The target is the twitching motility protein PilT from Acidianus: MECKCLDTDMLIDFLRGKKEAVNYIEKNKGFSLKTTVVNLFELYYGSFLRGKGKEEVDALKDALDILEFRYPEEAGKEFAELSKNGEIIDVRDLLIGVIARENGCTIVTGNAKHFSRINGLKVENYKEIR

The starting design is a 77-residue minibinder: SQYLKFLIPRLYVGLRMVIDAGPGDSKDLIVEKFLKVRDQILQEVKDDPDLTEAEKREFTREIRKKAEELIAKFRNQ

Structure prediction before any mutation:
Amino acid sequence: MECKCLDTDMLIDFLRGKKEAVNYIEKNKGFSLKTTVVNLFELYYGSFLRGKGKEEVDALKDALDILEFRYPEEAGKEFAELSKNGEIIDVRDLLIGVIARENGCTIVTGNAKHFSRINGLKVENYKEIR
Amino acid sequence: SQYLKFLIPRLYVGLRMVIDAGPGDSKDLIVEKFLKVRDQILQEVKDDPDLTEAEKREFTREIRKKAEELIAKFRNQ
Repeated sequence: MECKCLDTDMLIDFLRGKKEAVNYIEKNKGFSLKTTVVNLFELYYGSFLRGKGKEEVDALKDALDILEFRYPEEAGKEFAELSKNGEIIDVRDLLIGVIARENGCTIVTGNAKHFSRINGLKVENYKEIR
Repeated sequence: SQYLKFLIPRLYVGLRMVIDAGPGDSKDLIVEKFLKVRDQILQEVKDDPDLTEAEKREFTREIRKKAEELIAKFRNQ
């Protein structure tokens, strides 16, 4: 079964009611929609910095299947390979991408360039859906 | 369903956006504006060609129930 792993920026846009994110969810309600614990961490971090919005993040957590981090060897290998090639990637994006790849998910993000560097990862930009 | 669960966070955000947009508004006015947001979401459910009539009834009931819970919580703060 194909799954969609929703990146933090996609989830934030959805919470804000942005048309592209809302339409993506509506169009793709037949797929398994997931996110990672790293994405969830980023959402909670943002809510605690603002001092509000925890309840919205809790509701998203309940709506999504949350992918655990179970791939330290795979992530370490990918990060080392990118580093040896002189490619800079945020470690959070690296972890998110590896978790999505190891679960056979397409990562859904507005930052496709960052994720396209991860070998074998399918990437979809929700802002470019026709 | 998973889709219904996605509509719930939109209610939370809808209430927060109405509160933030009208910092001087009374609680009654904020609730009135929030109910318009709820009704927009309900209309999206009614218009969804991929939902069965049974799903539309269930989603409408659950969205209204959650909206009433949010209103009650808001009035008690």

The site on PilT is a mostly helical, hydrophobic patch formed by Phe14, Ile25, Leu33, Ala59, Leu60, Ala63 and Leu64. Target Glu26 and Lys29 border one side, and Lys52, Glu55 and Glu56 another. The binder lays its first helix across the patch, while an acidic loop meets target Lys29. All structures, like the effects of each sequence change, are inferred by computation rather than measured.

## Mutant 1: positions 2, 5 and 12

Built from the starting design, the mutant with Gln2 to Ile, Lys5 to Trp and Tyr12 to Asp is predicted to be much the weaker binder. It cannot be placed reliably on the target, so only the old contacts offer clues. Isoleucine lacks the amide with which Gln2 hydrogen-bonds to the backbone of target Leu33 and Ala63. Tryptophan may crowd Ala63, and aspartate may be repelled by target Glu55 and Glu56.

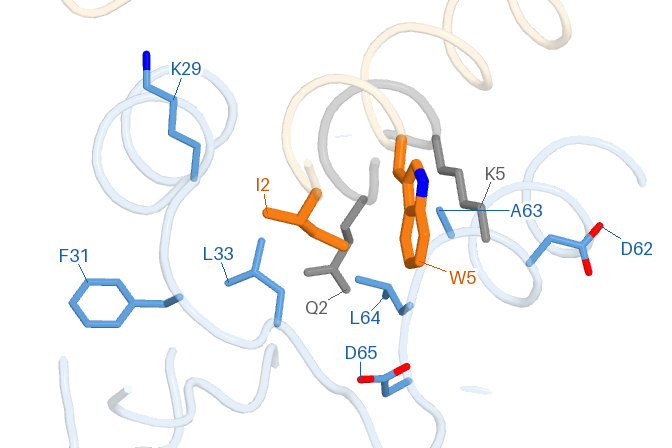
Gln2 to Ile and Lys5 to Trp near target Leu33 and Ala63, with old side chains gray, new ones orange and target residues blue. Each close-up shows one of several predicted models, with close polar atoms joined by dashes; the text goes by what most predictions agree on, which may be fewer bonds.

## Mutant 2: position 53

For predicted binding, Glu53 to Gln is inconsequential. Neither side chain makes lasting contact with the target from this position in the third helix, and the starting design remains the current lead.

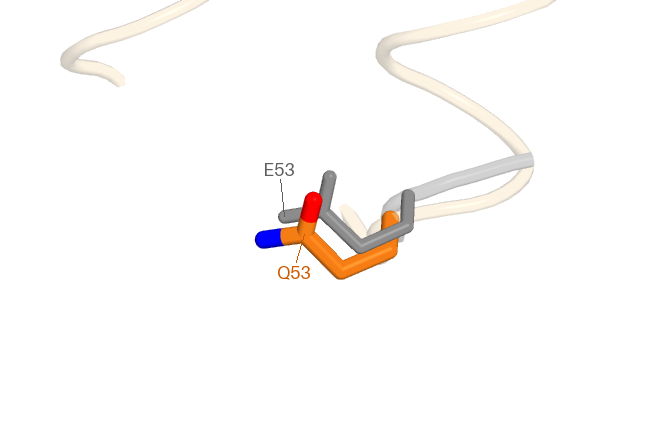
Glu53 to Gln, with no target residue near enough to show.

## Mutant 3: positions 17 and 76

With Met17 to Leu and Asn76 to Ala in place, modelled binding is far stronger. Methionine only grazes target Arg16, whereas leucine rests against it, perhaps because a branched, less flexible chain settles there more readily. Binder Arg10 also gains target Val22, while binder Val13 leaves target Glu56. Position 76, in the third helix, stays out of contact, but its contribution cannot be separated. Both mutations are carried forward.

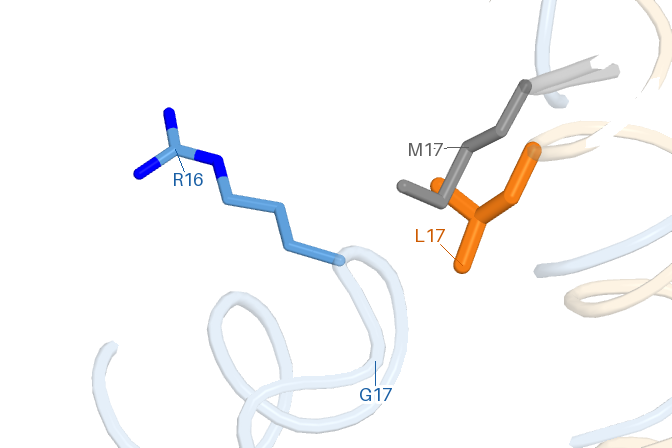
Met17 to Leu beside target Arg16 and Gly17.

## Mutant 4: positions 6, 9 and 12

Combining Phe6 to Leu, Pro9 to Lys and Tyr12 to Pro yields a binder expected to grip far less firmly than the current lead. No dependable bound arrangement emerges. Plausible causes are a smaller side chain in the hydrophobic patch, a charge against target Phe14 and Leu60, and a proline that disrupts the helix at position 12.

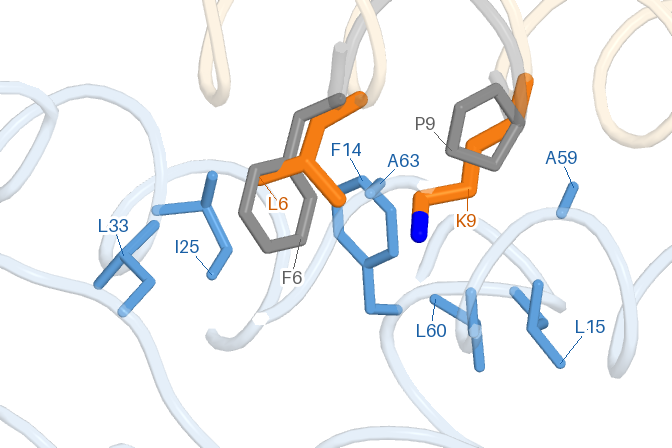
Phe6 to Leu and Pro9 to Lys near target Phe14, Ala59 and Leu60.

## Mutant 5: positions 6 and 13

In the mutant with Phe6 to Leu and Val13 to Ile, predicted recognition is much poorer. Leucine keeps target Phe14, Ala63 and Leu64 but misses Ile25, Leu33 and Leu60, which the ring reaches. Isoleucine retains target Leu15 and adds Glu56. An underfilled patch is the likelier explanation, although this pair alone cannot establish it.

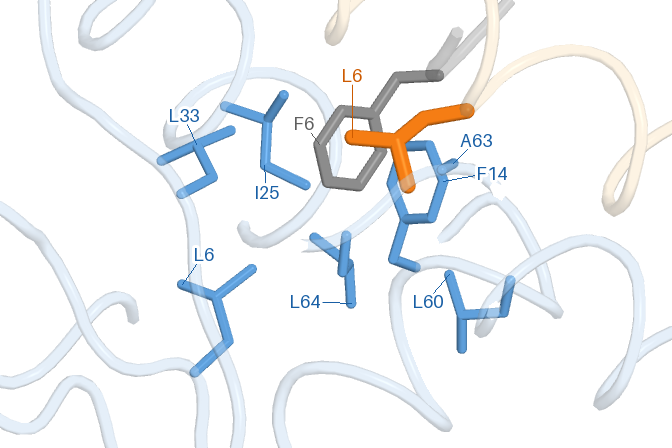
Phe6 to Leu among target Phe14, Ile25, Leu33 and Leu60.

## Mutant 6: positions 9, 12 and 48

With Pro9 to Ala, Tyr12 to His and Asp48 to Ala, the binder's computed hold is stronger. The contacts do not readily explain this: position 9 gives up target Leu60, position 12 gives up target Glu55, and position 48 loses its salt bridge to target Lys29. In return, binder Tyr3 hydrogen-bonds to target Glu26 and binder Val13 regains target Glu56. Replacing proline may also steady the helix. All three mutations enter the current lead.

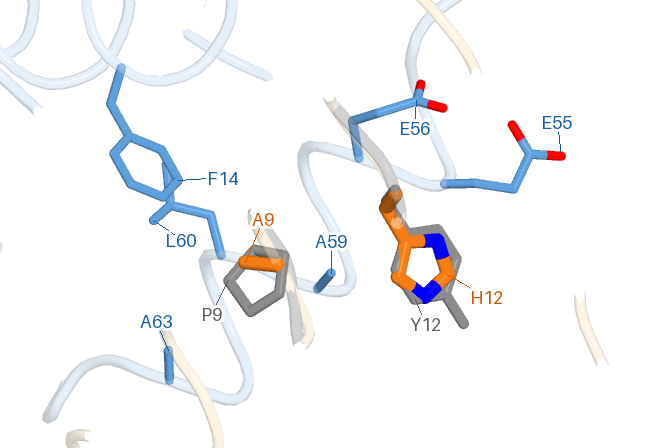
Pro9 to Ala and Tyr12 to His facing target Phe14, Glu56 and Ala59.

## Mutant 7: position 48

The Ala48 to Asp mutant, built from the current lead, is predicted to be the stronger binder. The loop recovers its salt bridge to target Lys29, apparently outweighing the like charge of target Glu26 nearby. Binder Tyr3 trades its hydrogen bond for packing against target Ile25. Asp48 is kept, and the result suggests that the preceding gain comes from position 9, position 12 or both.

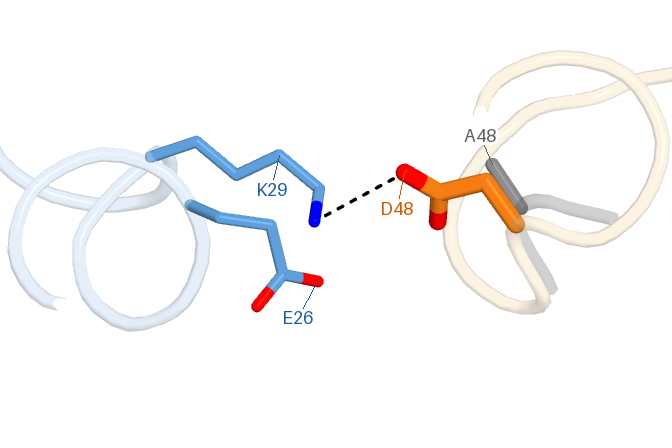
Ala48 to Asp near target Glu26 and Lys29.

## Mutant 8: position 6

For modelled binding, Phe6 to Tyr is harmful. Tyrosine hydrogen-bonds to target Glu26 but loses target Leu33, Leu60, Ala63 and Leu64. Its hydroxyl seems to draw the ring toward the polar rim, at a cost that new bonds from binder Tyr3 and Arg10 to the same glutamate do not repay.

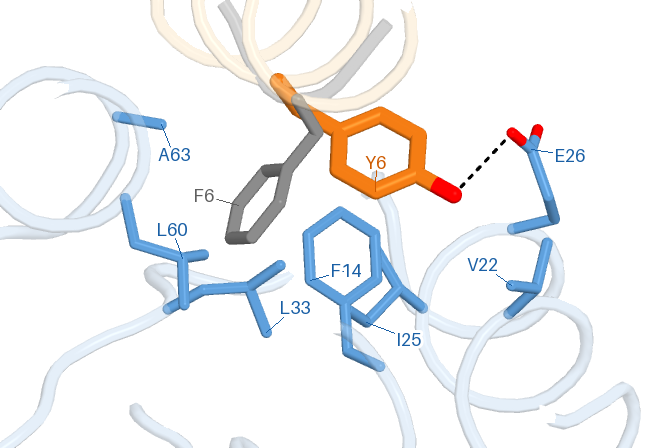
Phe6 to Tyr with target Phe14, Ile25 and Glu26.

## Mutant 9: position 20

With Asp20 to Glu in place, predicted binding is about the same. Either carboxylate reaches from the first helix to form a salt bridge with target Lys52, so length seems to matter little. Asp20 stays.

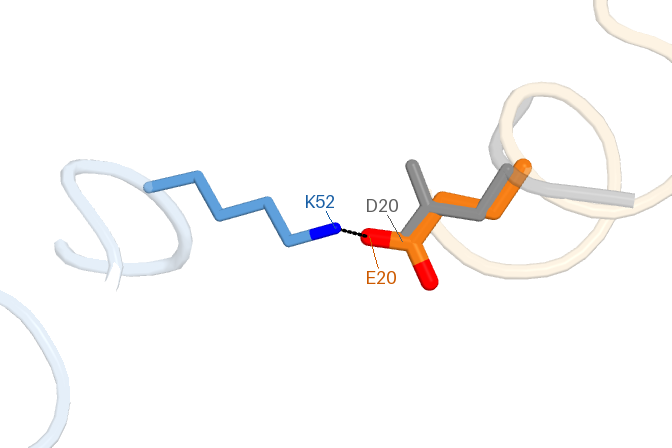
Asp20 to Glu opposite target Lys52.

## Mutant 10: position 6

Phe6 to Leu alone yields a binder computed to grip far less firmly. Contacts with target Ile25, Leu33 and Leu60 again disappear, and binder Ala9 parts from target Phe14. Hydrophobicity is evidently not enough without the breadth of the ring, and this mutation could by itself account for mutant 5.

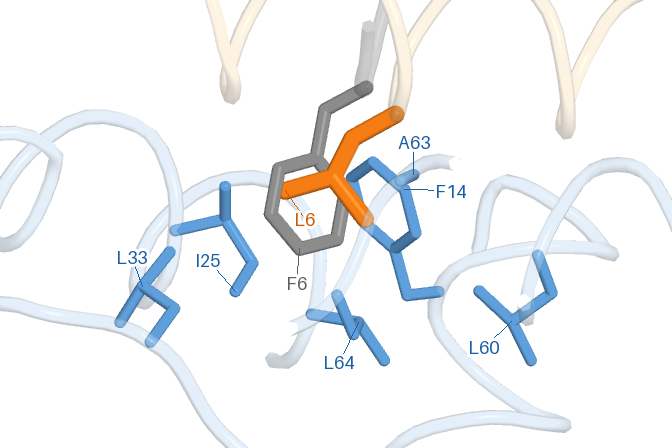
Phe6 to Leu surrounded by target Phe14, Ile25, Leu33, Leu60 and Leu64.

## Mutant 11: positions 2, 12 and 20

In the mutant with Gln2 to Thr, His12 to Arg and Asp20 to Glu, predicted recognition is far poorer. Threonine, probably too short, loses the hydrogen bonds to the target backbone. Arginine only skims target Glu56 and Ala59, where histidine packs, despite its complementary charge. Since Glu20 alone makes little difference, suspicion falls on the other two mutations.

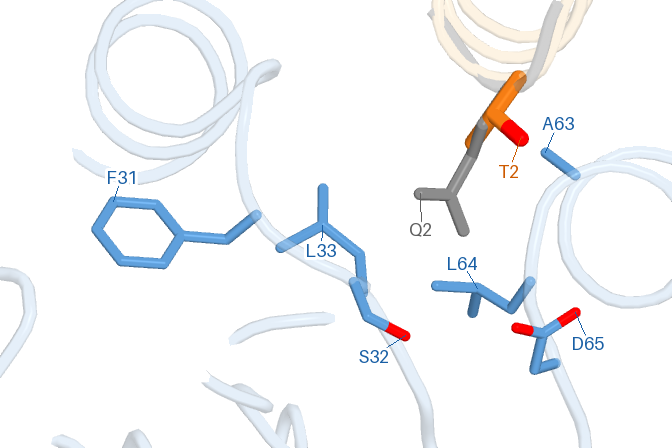
Gln2 to Thr beside target Leu33 and Ala63.

## Mutant 12: positions 2, 3 and 48

With Gln2 to Met, Tyr3 to Lys and Asp48 to Gln, the binder's modelled hold is much weaker. Methionine still touches target Leu33 but cannot supply the amide's hydrogen bonds. Lysine abandons tyrosine's contacts with target Ile25, Glu26 and Lys29, and neutral Gln48 forfeits the salt bridge to Lys29. Any of these losses may contribute.

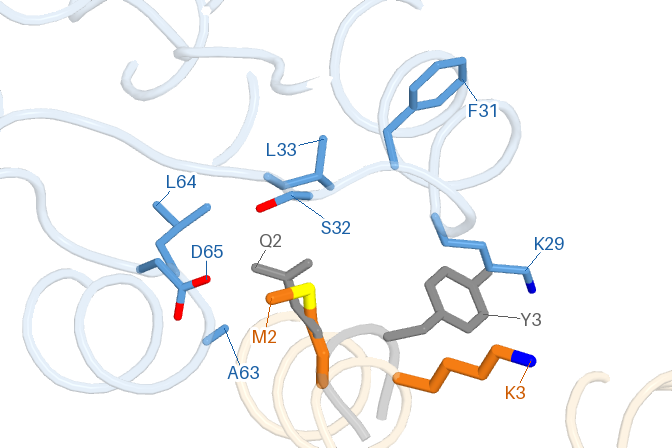
Gln2 to Met and Tyr3 to Lys near target Lys29, Leu33 and Ala63.

## Mutant 13: position 50

Built from the current lead, the Asp50 to Glu mutant is predicted to bind neither more strongly nor more weakly. Both acids lie against target Lys29 and pair with its charge. Glutamate takes this loop charge farther from target Glu26 without evident benefit, and Asp50 is retained.

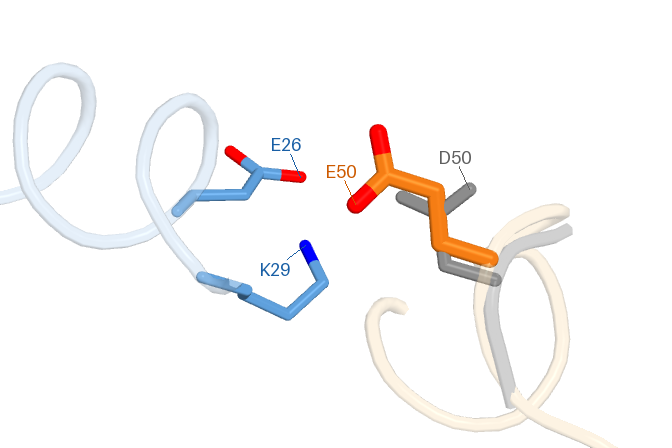
Asp50 to Glu near target Glu26 and Lys29.

## Mutant 14: positions 6 and 10

For computed binding, Phe6 to Met with Arg10 to Val is very harmful. Methionine reaches target Ile25 but not Leu33 or Leu60, while the short valine keeps target Phe14 and loses Val22. Thinner packing at either position may be responsible.

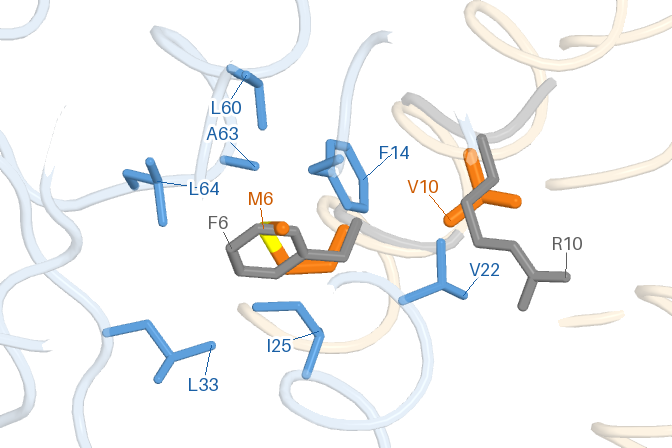
Phe6 to Met and Arg10 to Val with target Phe14, Val22, Leu33 and Leu60.

## Mutant 15: positions 3 and 73

With Tyr3 to Leu and Lys73 to Glu in place, predicted binding is weaker. Leucine merely brushes target Lys29 and loses Ile25 and Glu26. In the third helix, the charge reversal removes a salt bridge to target Glu55. The two effects cannot be told apart.

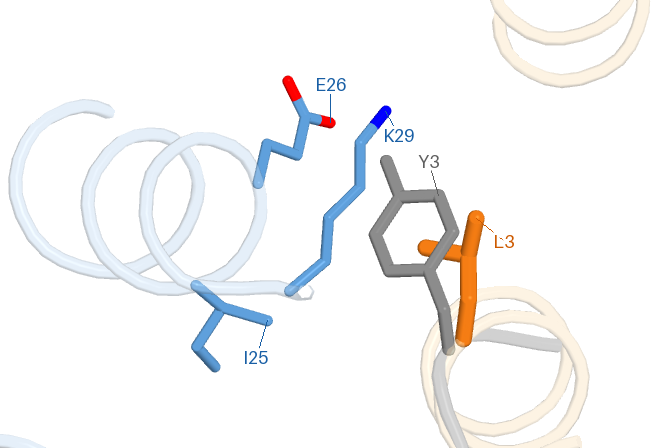
Tyr3 to Leu beside target Ile25, Glu26 and Lys29.

## Mutant 16: positions 9 and 10

Ala9 to Ser with Arg10 to Gln yields a binder expected to grip less firmly. Serine preserves alanine's packing and adds hydrogen bonds to the backbone of target Ala59 and Leu60, but glutamine loses target Val22 and binder Val13 slips off target Glu56. The new bonds may not offset the lost packing and serine's lower helix propensity.

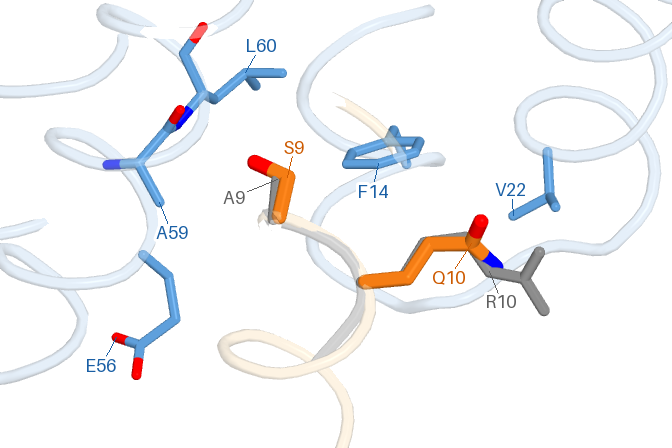
Ala9 to Ser and Arg10 to Gln near target Phe14, Val22, Ala59 and Leu60.

## What the site favors

The best design is mutant 7, predicted to bind far more strongly than the start. It carries Pro9 to Ala, Tyr12 to His, Met17 to Leu and Asn76 to Ala.

Its sequence is: SQYLKFLIARLHVGLRLVIDAGPGDSKDLIVEKFLKVRDQILQEVKDDPDLTEAEKREFTREIRKKAEELIAKFRAQ

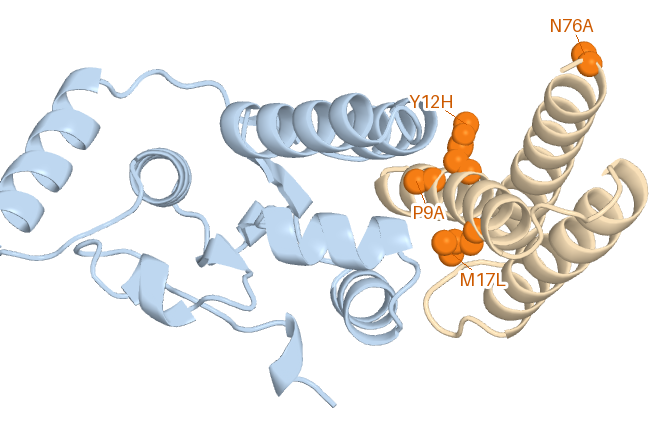
The final complex, with the target pale blue, the binder pale orange and side chains that differ from the start as orange spheres.

The predictions favor a helix that sets binder Phe6 into the hydrophobic patch, where leucine costs much and tyrosine is also worse. Beside it, they favor the amide of Gln2 for bonding to the target backbone and the ring of Tyr3 over target Ile25 and Lys29. Farther along the binder, the preferred set is a small Ala9, a long Arg10, a compact ring at His12 and a nonpolar Leu17. Apart from Phe6, these preferences rest on combined mutations.

At the rim, the models favor complementary charge: acids at binder positions 48 and 50 for target Lys29, an acid at 20 for target Lys52, and possibly Lys73 for target Glu55. Only at 48 is the acid's benefit isolated, while either acid serves at 20 and 50. The changes to avoid are those that shrink the central ring, risk breaking the first helix, or trade nonpolar packing for extra hydrogen bonds.